# Design review: a minibinder for a Vibrio DUF6795 domain-containing protein

The target is a DUF6795 domain-containing protein from Vibrio.

Target sequence: MFNFFKPYKIMVSPSISGVVLKQGEPVANMEISLLAGLNDYYDRTTATDNNGYFHFDEIIHRQWFKPSSINTNLIGIEINANFNGNKVLLWSSHTGLDLHDYVLDNLNNLECDIDEMAFEYHFKNRVVPKGRSHTVFGVCRLKGYEEKVLREDL

Starting binder: DEALREALSQKLLRRLKRAVRNRAAAGREPNPLREREINRLLDLLEREGLSEDTAYEDVARVIFLAQIPIPLKDFFRIVKDADEAGFPIDFDAQ

Backbone model:
Amino acid sequence: MFNFFKPYKIMVSPSISGVVLKQGEPVANMEISLLAGLNDYYDRTTATDNNGYFHFDEIIHRQWFKPSSINTNLIGIEINANFNGNKVLLWSSHTGLDLHDYVLDNLNNLECDIDEMAFEYHFKNRVVPKGRSHTVFGVCRLKGYEEKVLREDL
Amino acid sequence: DEALREALSQKLLRRLKRAVRNRAAAGREPNPLREREINRLLDLLEREGLSEDTAYEDVARVIFLAQIPIPLKDFFRIVKDADEAGFPIDFDAQ
Repeated sequence: MFNFFKPYKIMVSPSISGVVLKQGEPVANMEISLLAGLNDYYDRTTATDNNGYFHFDEIIHRQWFKPSSINTNLIGIEINANFNGNKVLLWSSHTGLDLHDYVLDNLNNLECDIDEMAFEYHFKNRVVPKGRSHTVFGVCRLKGYEEKVLREDL
Repeated sequence: DEALREALSQKLLRRLKRAVRNRAAAGREPNPLREREINRLLDLLEREGLSEDTAYEDVARVIFLAQIPIPLKDFFRIVKDADEAGFPIDFDAQ
């Protein structure tokens, strides 16, 4: 199967950059995992550098057919830090095909302290009139939300 | 056909129940508001006739609308099962 013959490209993840802290101090060589895709996932792994920074390139999904409403179209993005065999959730979001501004605006400069509790962030839906608020879960500090709720159960 | 739909609904319901149980078992003290919300969701599913025979699309729609924090791999599996059963979901319209 030759992916470069597939004519339709869908961005399922922008490039992602962030820093991982523990009690305010950068954490080097921490494994960070990314799952992102359309109805299925690409799996990527990286490690923080000496200053605690990590990076993922954008992920482009290619397919033979134009996406349509006769098929389910769910884009999901999930980022975890792996600390001492435990996963700490940095980011979890779900959208349709439209990657909204809250995803693009926040994934380029994440600041994540793995000793923080997780939050549920609510963003205004700017595309669908009377649509549901968009939700992101994780420990990272985000911008542009309308509401931030502590999630001790995460 | 109907038996297949029922089997897929049972699978989805078991996955949802397992996700709730696993979060509680992960050593985190349950958040009473979140647990009440999930129990209310399960009660609403049952009241609407969406319990053991719930179509995958309705369960996935409820997960999305109620913003239940399940692992992405599990959500993709539920969505894939709904698609394969012939019940696609329009998340952009939500």

Every structure and binding outcome here comes from prediction, and none has been measured.

## Helix 4 and the surrounding contacts

Trial 1 gives the binder proline in place of Arg28, phenylalanine in place of Leu65 and aspartate in place of Phe76. The predicted interaction suffers badly. No reliable pose emerges, so the starting design remains the current lead. Phe76 normally lies against target Asn39, Asp40, Tyr41 and Leu74. Trading its ring for a negative charge near another aspartate is a plausible cause, though the other changes may contribute.

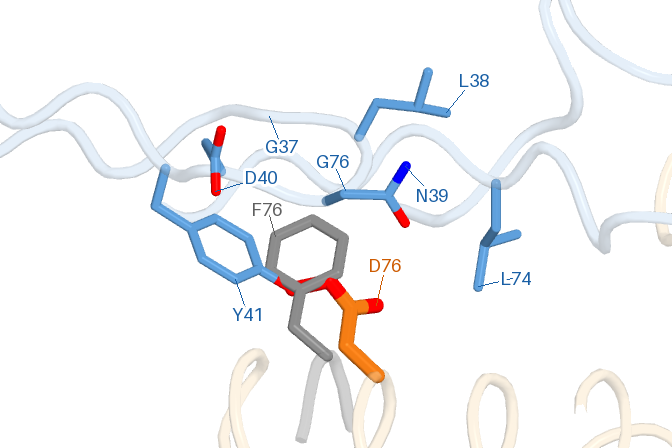
Aspartate in place of Phe76 near target Asn39, Asp40, Tyr41 and Leu74, with the old side chain gray, the new one orange and target residues blue. These views use one predicted model apiece and draw its polar contacts as dashes; only those that persist from model to model count as bonds in the text.

Trial 2 builds on the starting design with threonine in place of Arg36, proline in place of Ile68 and valine in place of Pro88. It is predicted to be the stronger binder. Val88 keeps the contacts with target Ile70 and Asn71 and adds Thr72. Pro68 newly grazes target His94 and Phe137, while position 36 still has no steady contact. Extra packing or a stiffer loop could explain the gain, and all three changes enter the current lead.

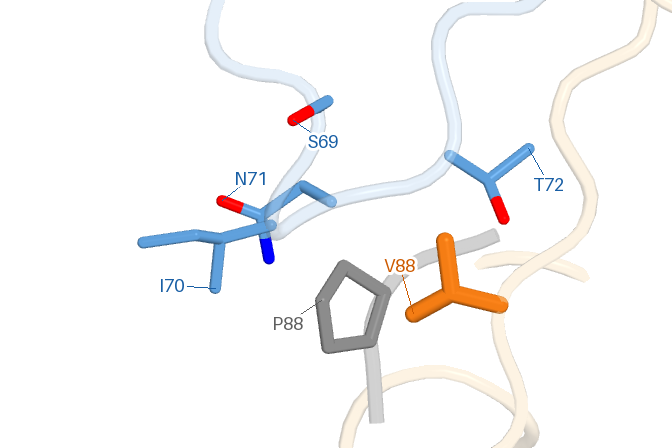
Valine in place of Pro88, beside target Ile70, Asn71 and Thr72.

Trial 3, asparagine in place of Arg40, histidine in place of Ile89 and threonine in place of Phe91: a far worse predicted binder. Its placement is uncertain. In the current lead, Arg40 hydrogen-bonds to the backbone of target Asp153, Ile89 bonds through its own backbone to target Thr72, and Phe91 covers target Thr72 and Leu74. More polar residues at 89 and 91 may unsettle the hold on that loop.

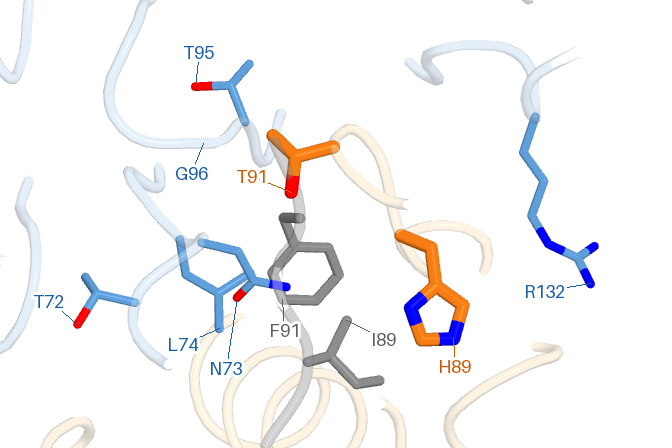
Threonine in place of Phe91 and histidine in place of Ile89, near target Thr72, Leu74 and Thr95.

Trial 4 puts glutamine in place of Arg34. Seemingly, its predicted affinity is about the same as the current lead's, and it is not kept. Neither side chain at this helix 2 position holds a steady target contact. The hydrogen bonds from Arg40 to target Asp153 and from Leu65 to target Arg132 disappear, suggesting that neither is essential.

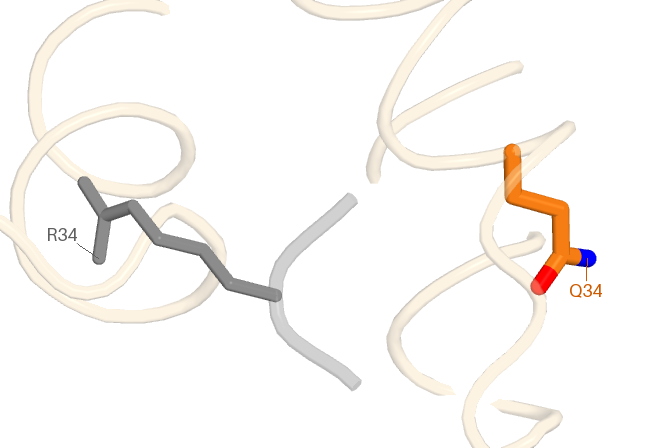
Glutamine in place of Arg34, with the old binder laid onto the new pose and no target residue close enough to draw.

Trial 5 puts valine in place of Asp83, on helix 4. The modelled interaction suffers greatly. Aspartate accepts a hydrogen bond from the backbone of target Thr72, whereas valine can only rest against that residue. Other contacts also come and go, but this single change points to the bond as an anchor that packing does not replace.

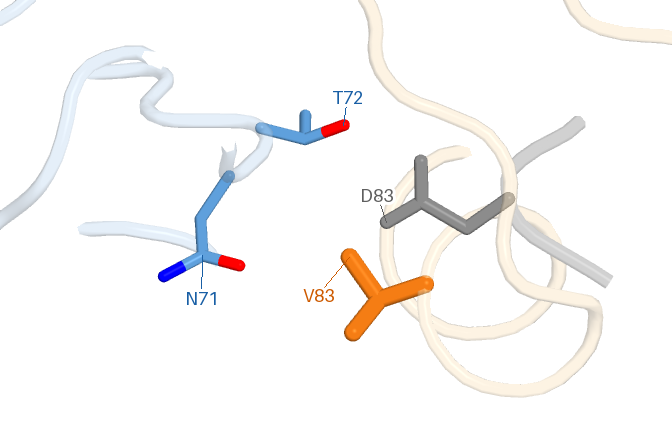
Valine in place of Asp83, beside target Asn71 and Thr72.

## The loop after helix 3 and the target's C-terminal end

Trial 6 takes the current lead and puts glutamate in place of Pro68. It is predicted to bind with about equal strength, so proline stays. Light contacts with target His94 and Phe137 give way to a salt bridge with target Arg151. The charge pair may only just repay the cost of shedding water and loosening the loop.

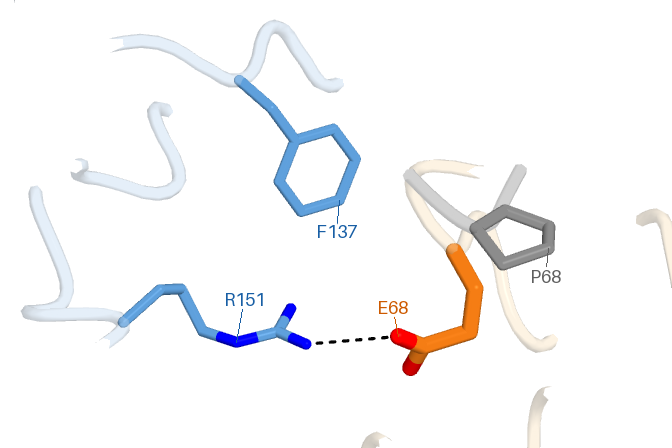
Glutamate in place of Pro68, near target Phe137 and Arg151.

Trial 7, phenylalanine in place of Arg40, glutamine in place of Pro69 and tyrosine in place of Asp83: a much worse binder by prediction. There is no dependable pose to inspect. Losing the aspartate that bonds to target Thr72 could be enough, given trial 5. However, Pro69 also ordinarily packs against target Phe137 and Leu154, and Arg40 meets target Asp153 and Leu154.

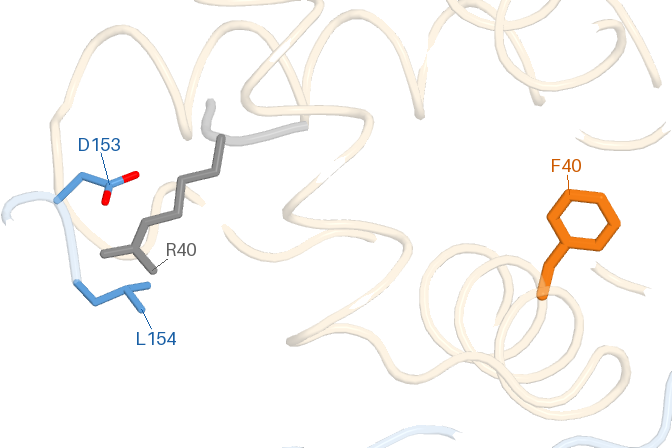
Phenylalanine in place of Arg40 near target Asp153 and Leu154, with the variant laid onto the earlier pose.

Trial 8 puts isoleucine in place of Arg40, tryptophan in place of Lys73 and histidine in place of Asp92. Its computed affinity appears far lower than the current lead's, and the binder cannot be placed with confidence. Tryptophan may be too bulky where Lys73 lies along target Leu35 and Tyr41. Histidine may forfeit Asp92's bonds to the backbone of target Leu97 and Asp98, and isoleucine cannot make Arg40's bond. These effects cannot be separated.

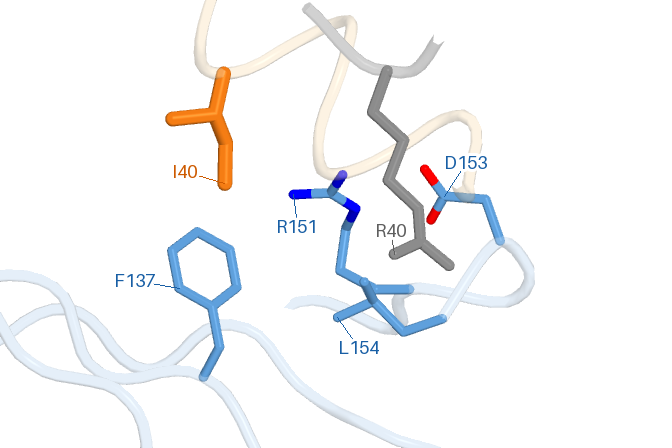
Isoleucine in place of Arg40 near target Phe137, Arg151, Asp153 and Leu154, with the variant laid onto the earlier pose.

## The patch around target Leu74

Trial 9 puts aspartate in place of Gln67, proline in place of Phe76 and methionine in place of Phe91. The predicted interaction suffers severely, leaving no trustworthy pose. In the current lead, both phenylalanines touch target Leu74, and Gln67 touches target His94. Proline is a natural suspect, since it removes a ring and may also distort helix 4.

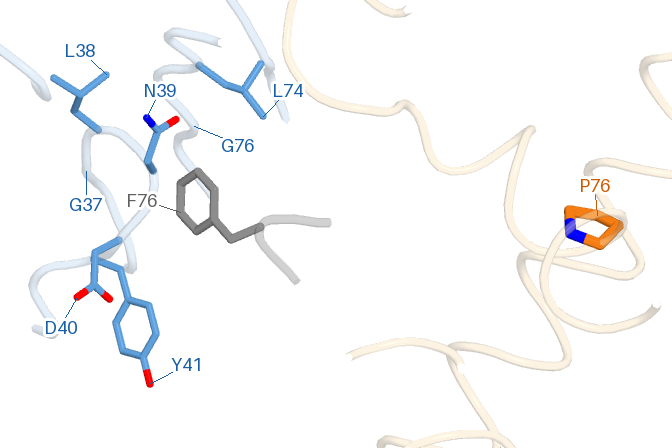
Proline in place of Phe76 near target Asn39, Asp40, Tyr41 and Leu74, with the variant laid onto the earlier pose.

Trial 10 is built from the current lead with valine in place of Pro68, methionine in place of Leu72 and isoleucine in place of Phe76. It is expected to be the weaker binder. The pose shifts, and Met72 touches more of the target than leucine does, while Val68 only skims it. Ile76 keeps target Asn39 and Asp40 but loses Tyr41 and Leu74, so its shorter reach may outweigh anything methionine adds.

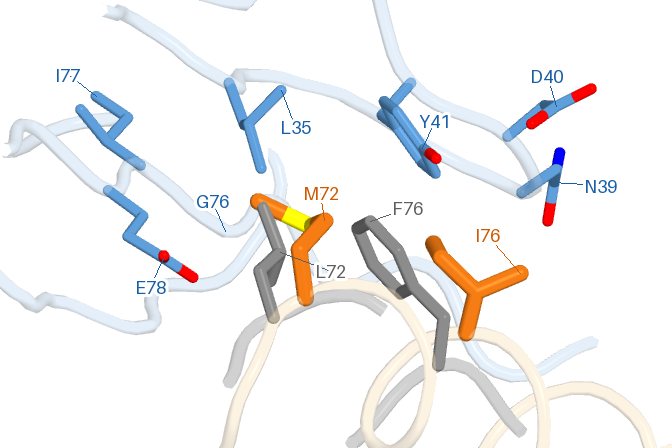
Methionine in place of Leu72 and isoleucine in place of Phe76, near target Leu35, Asn39, Asp40, Tyr41 and Glu78.

Trial 11, isoleucine in place of Phe91: a worse predicted binder. This residue in the binder's tail still meets target Thr72 and Leu74, and adds His94 and Thr95. Elsewhere, Asp92 gains hydrogen bonds while Arg40, Gln67 and Pro69 lose contacts. A flat ring may fit here better than a branched chain, even one that touches more neighbours.

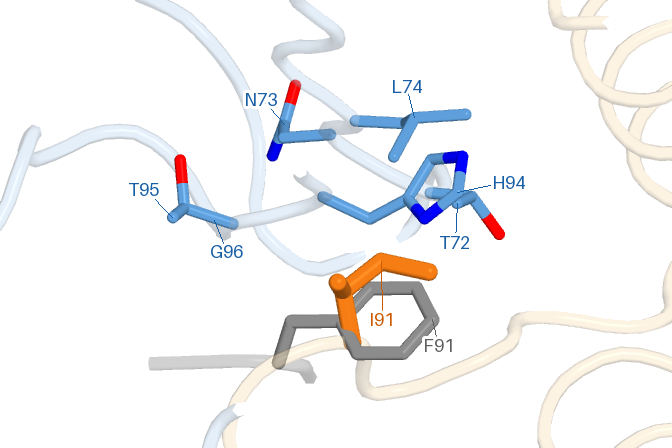
Isoleucine in place of Phe91, among target Thr72, Leu74, His94 and Thr95.

## Helix 2 and the surface around target His94 and Arg132

Trial 12 puts arginine in place of Leu44, on helix 2. Its predicted affinity appears far higher, and it becomes the current lead. Neither residue touches the target steadily, so direct contact does not explain the gain. The pose shifts: Arg34 gains a salt bridge with target Glu120, and Phe64 replaces Leu65 against target Arg132. The benefit may come from this reseating, although it also brings Arg61 near the like charge of that target arginine.

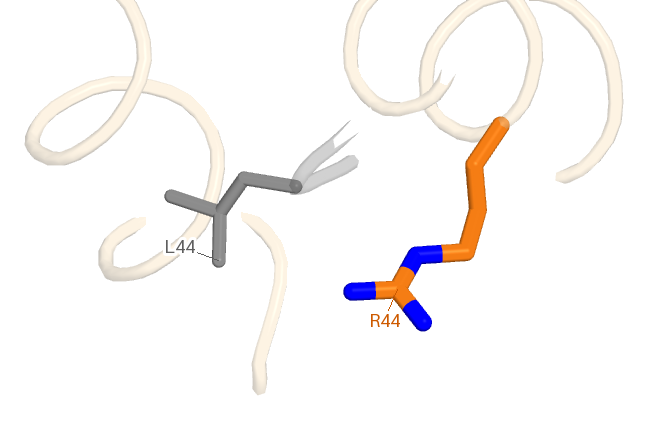
Arginine in place of Leu44, with the old binder laid onto the new pose and no target residue close enough to draw.

Trial 13 puts histidine in place of Phe75, on helix 4. The computed interaction suffers heavily. Phenylalanine lies against target Leu74 and His94. Histidine gains a hydrogen bond to the latter but loses the former, and the pose shifts. The new bond apparently cannot make up for the lost hydrophobic cover.

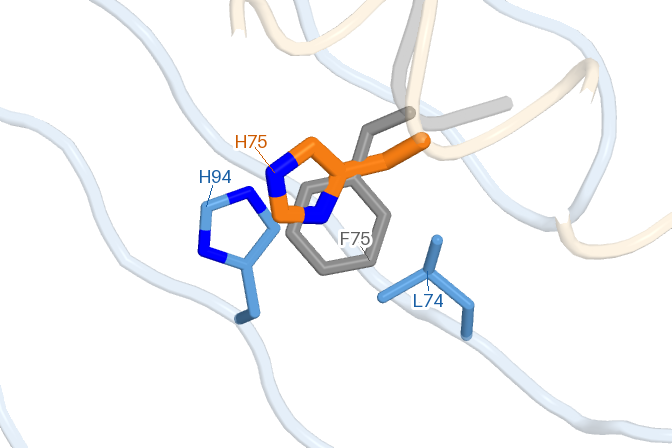
Histidine in place of Phe75, beside target Leu74 and His94.

Trial 14 starts from the current lead, with alanine in place of Arg61, aspartate in place of Leu72 and glutamate in place of Asp92. It is by far the weaker binder in the prediction, and it adopts a different pose. Leu72 normally sits on the target's strands at Leu35, Gly76, Ile77 and Glu78, while Asp92 bonds to target Gly96 and His100. Neither replacement holds a steady contact. Aspartate probably suits that largely nonpolar site with its acidic neighbour poorly, and any repulsion that Ala61 relieves fails to compensate.

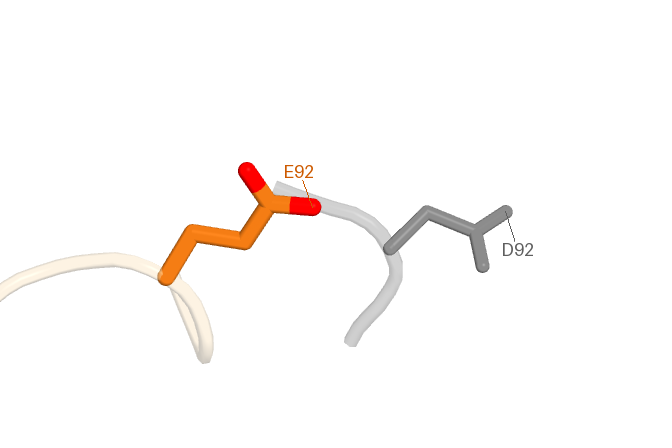
Glutamate in place of Asp92, with the old binder laid onto the new pose and no target residue close enough to draw.

Trial 15, aspartate in place of Pro32 and tryptophan in place of both Arg34 and Leu65: a far worse modelled binder. The pose shifts, and Trp65 settles against target Arg132. Position 32 loses its light touch on target Arg151, and position 34 its salt bridges with target Glu120 and Glu152. Arg34 is dispensable in trial 4, before those bridges form, so its value may depend on the pose.

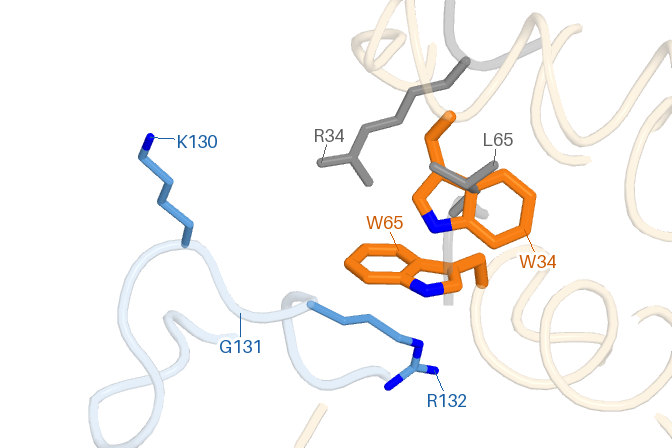
Tryptophan in place of Arg34 and Leu65, with target Lys130, Gly131 and Arg132 drawn and the old binder laid onto the new pose.

Trial 16 puts phenylalanine in place of Leu33, on helix 2. Seemingly, the predicted affinity is about the same, and the current lead stays. Leucine touches target Leu154, while the ring finds no steady partner. This contact with the very end of the target chain probably contributes little.

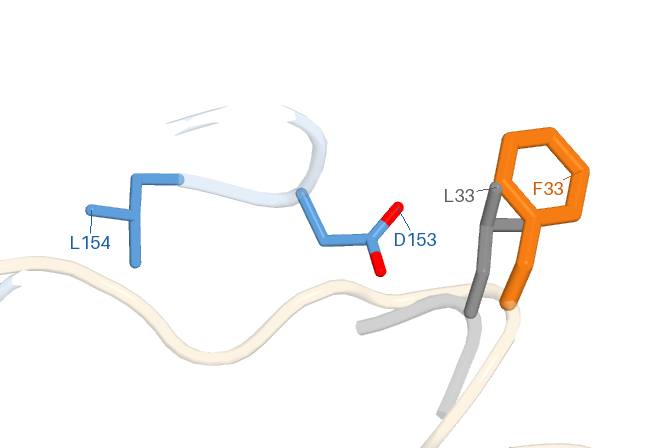
Phenylalanine in place of Leu33, near target Asp153 and Leu154.

## Helix 3 and its adjoining loop

Trial 17 puts arginine in place of Gln67. The predicted interaction suffers. Arginine keeps the contact with target Phe137 and adds a salt bridge to target Glu120, but Phe64 parts from target Arg132 and Pro68 from target Phe137. Since Arg34 already pairs with that glutamate, a second arginine may add less than it disturbs.

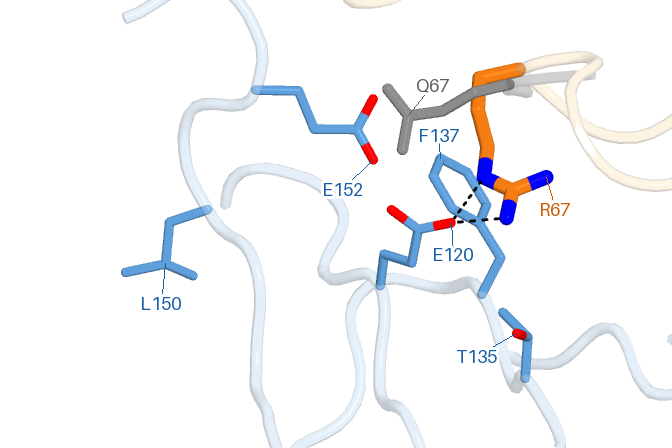
Arginine in place of Gln67, near target Glu120, Phe137 and Glu152.

Trial 18 modifies the current lead with aspartate in place of Phe64. It is predicted to be neither clearly stronger nor weaker, and is not kept. Packing against target Arg132 becomes a salt bridge, joined by a hydrogen bond to target His94. Meanwhile Asp83 loses one of its bonds to target Thr72, keeping the backbone one, and Asp92 changes partners. The gains and losses may cancel.

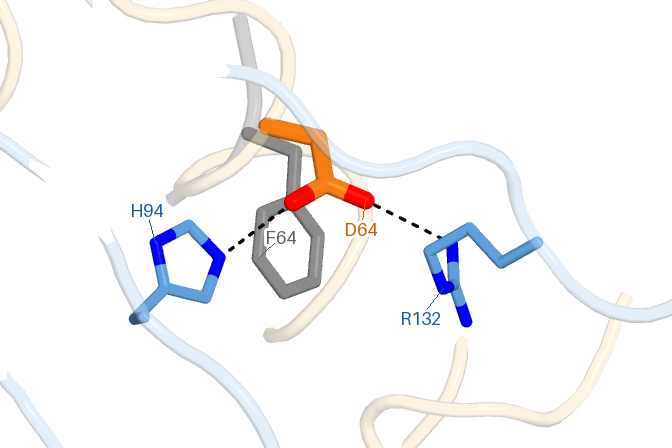
Aspartate in place of Phe64, beside target His94 and Arg132.

## The whole interface

The best design is that of trial 12, predicted to bind far better than the start, with a confidently modelled interface. It carries threonine in place of Arg36, arginine in place of Leu44, proline in place of Ile68 and valine in place of Pro88.

Final binder: DEALREALSQKLLRRLKRAVRNRAAAGREPNPLRETEINRLLDRLEREGLSEDTAYEDVARVIFLAQPPIPLKDFFRIVKDADEAGFVIDFDAQ

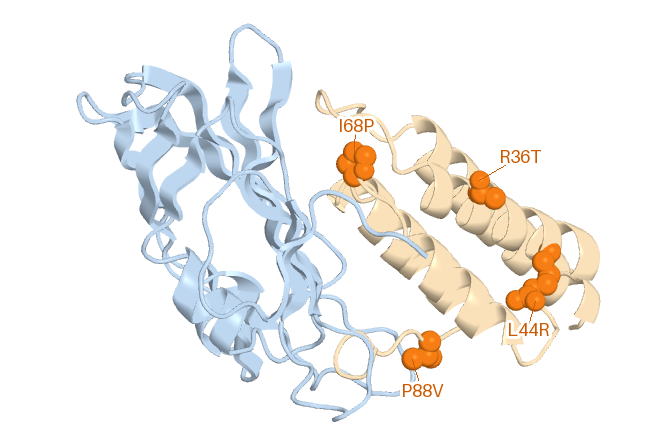
The final complex, with the target pale blue, the binder pale orange and side chains that differ from the start as orange spheres.

The predictions favor a hydrophobic face on binder helix 4, with Leu72 on the target's strands and Phe75 and Phe76 around target Leu74, joined by Phe91 from the tail. They also favor Asp83 as a hydrogen-bond acceptor for the backbone of target Thr72. Single changes support Phe75, Asp83 and Phe91. The case for Leu72, Phe76 and the hydrogen-bonding Asp92 rests on contacts and combined changes.

On helix 2, the predictions favor Arg44, apparently for a pose in which Arg34 reaches target Glu120 and Glu152. Thr36, Pro68 and Val88 are favored as a group, while positions 33, 64 and 68 each tolerate the single replacement tried.

They argue against polar or smaller residues on the hydrophobic face, proline within helix 4, a nonpolar residue at 83 and arginine at 67. An added salt bridge or hydrogen bond brings no predicted gain at 64, 67, 68 or 75, so it is a poor reason to give up existing packing.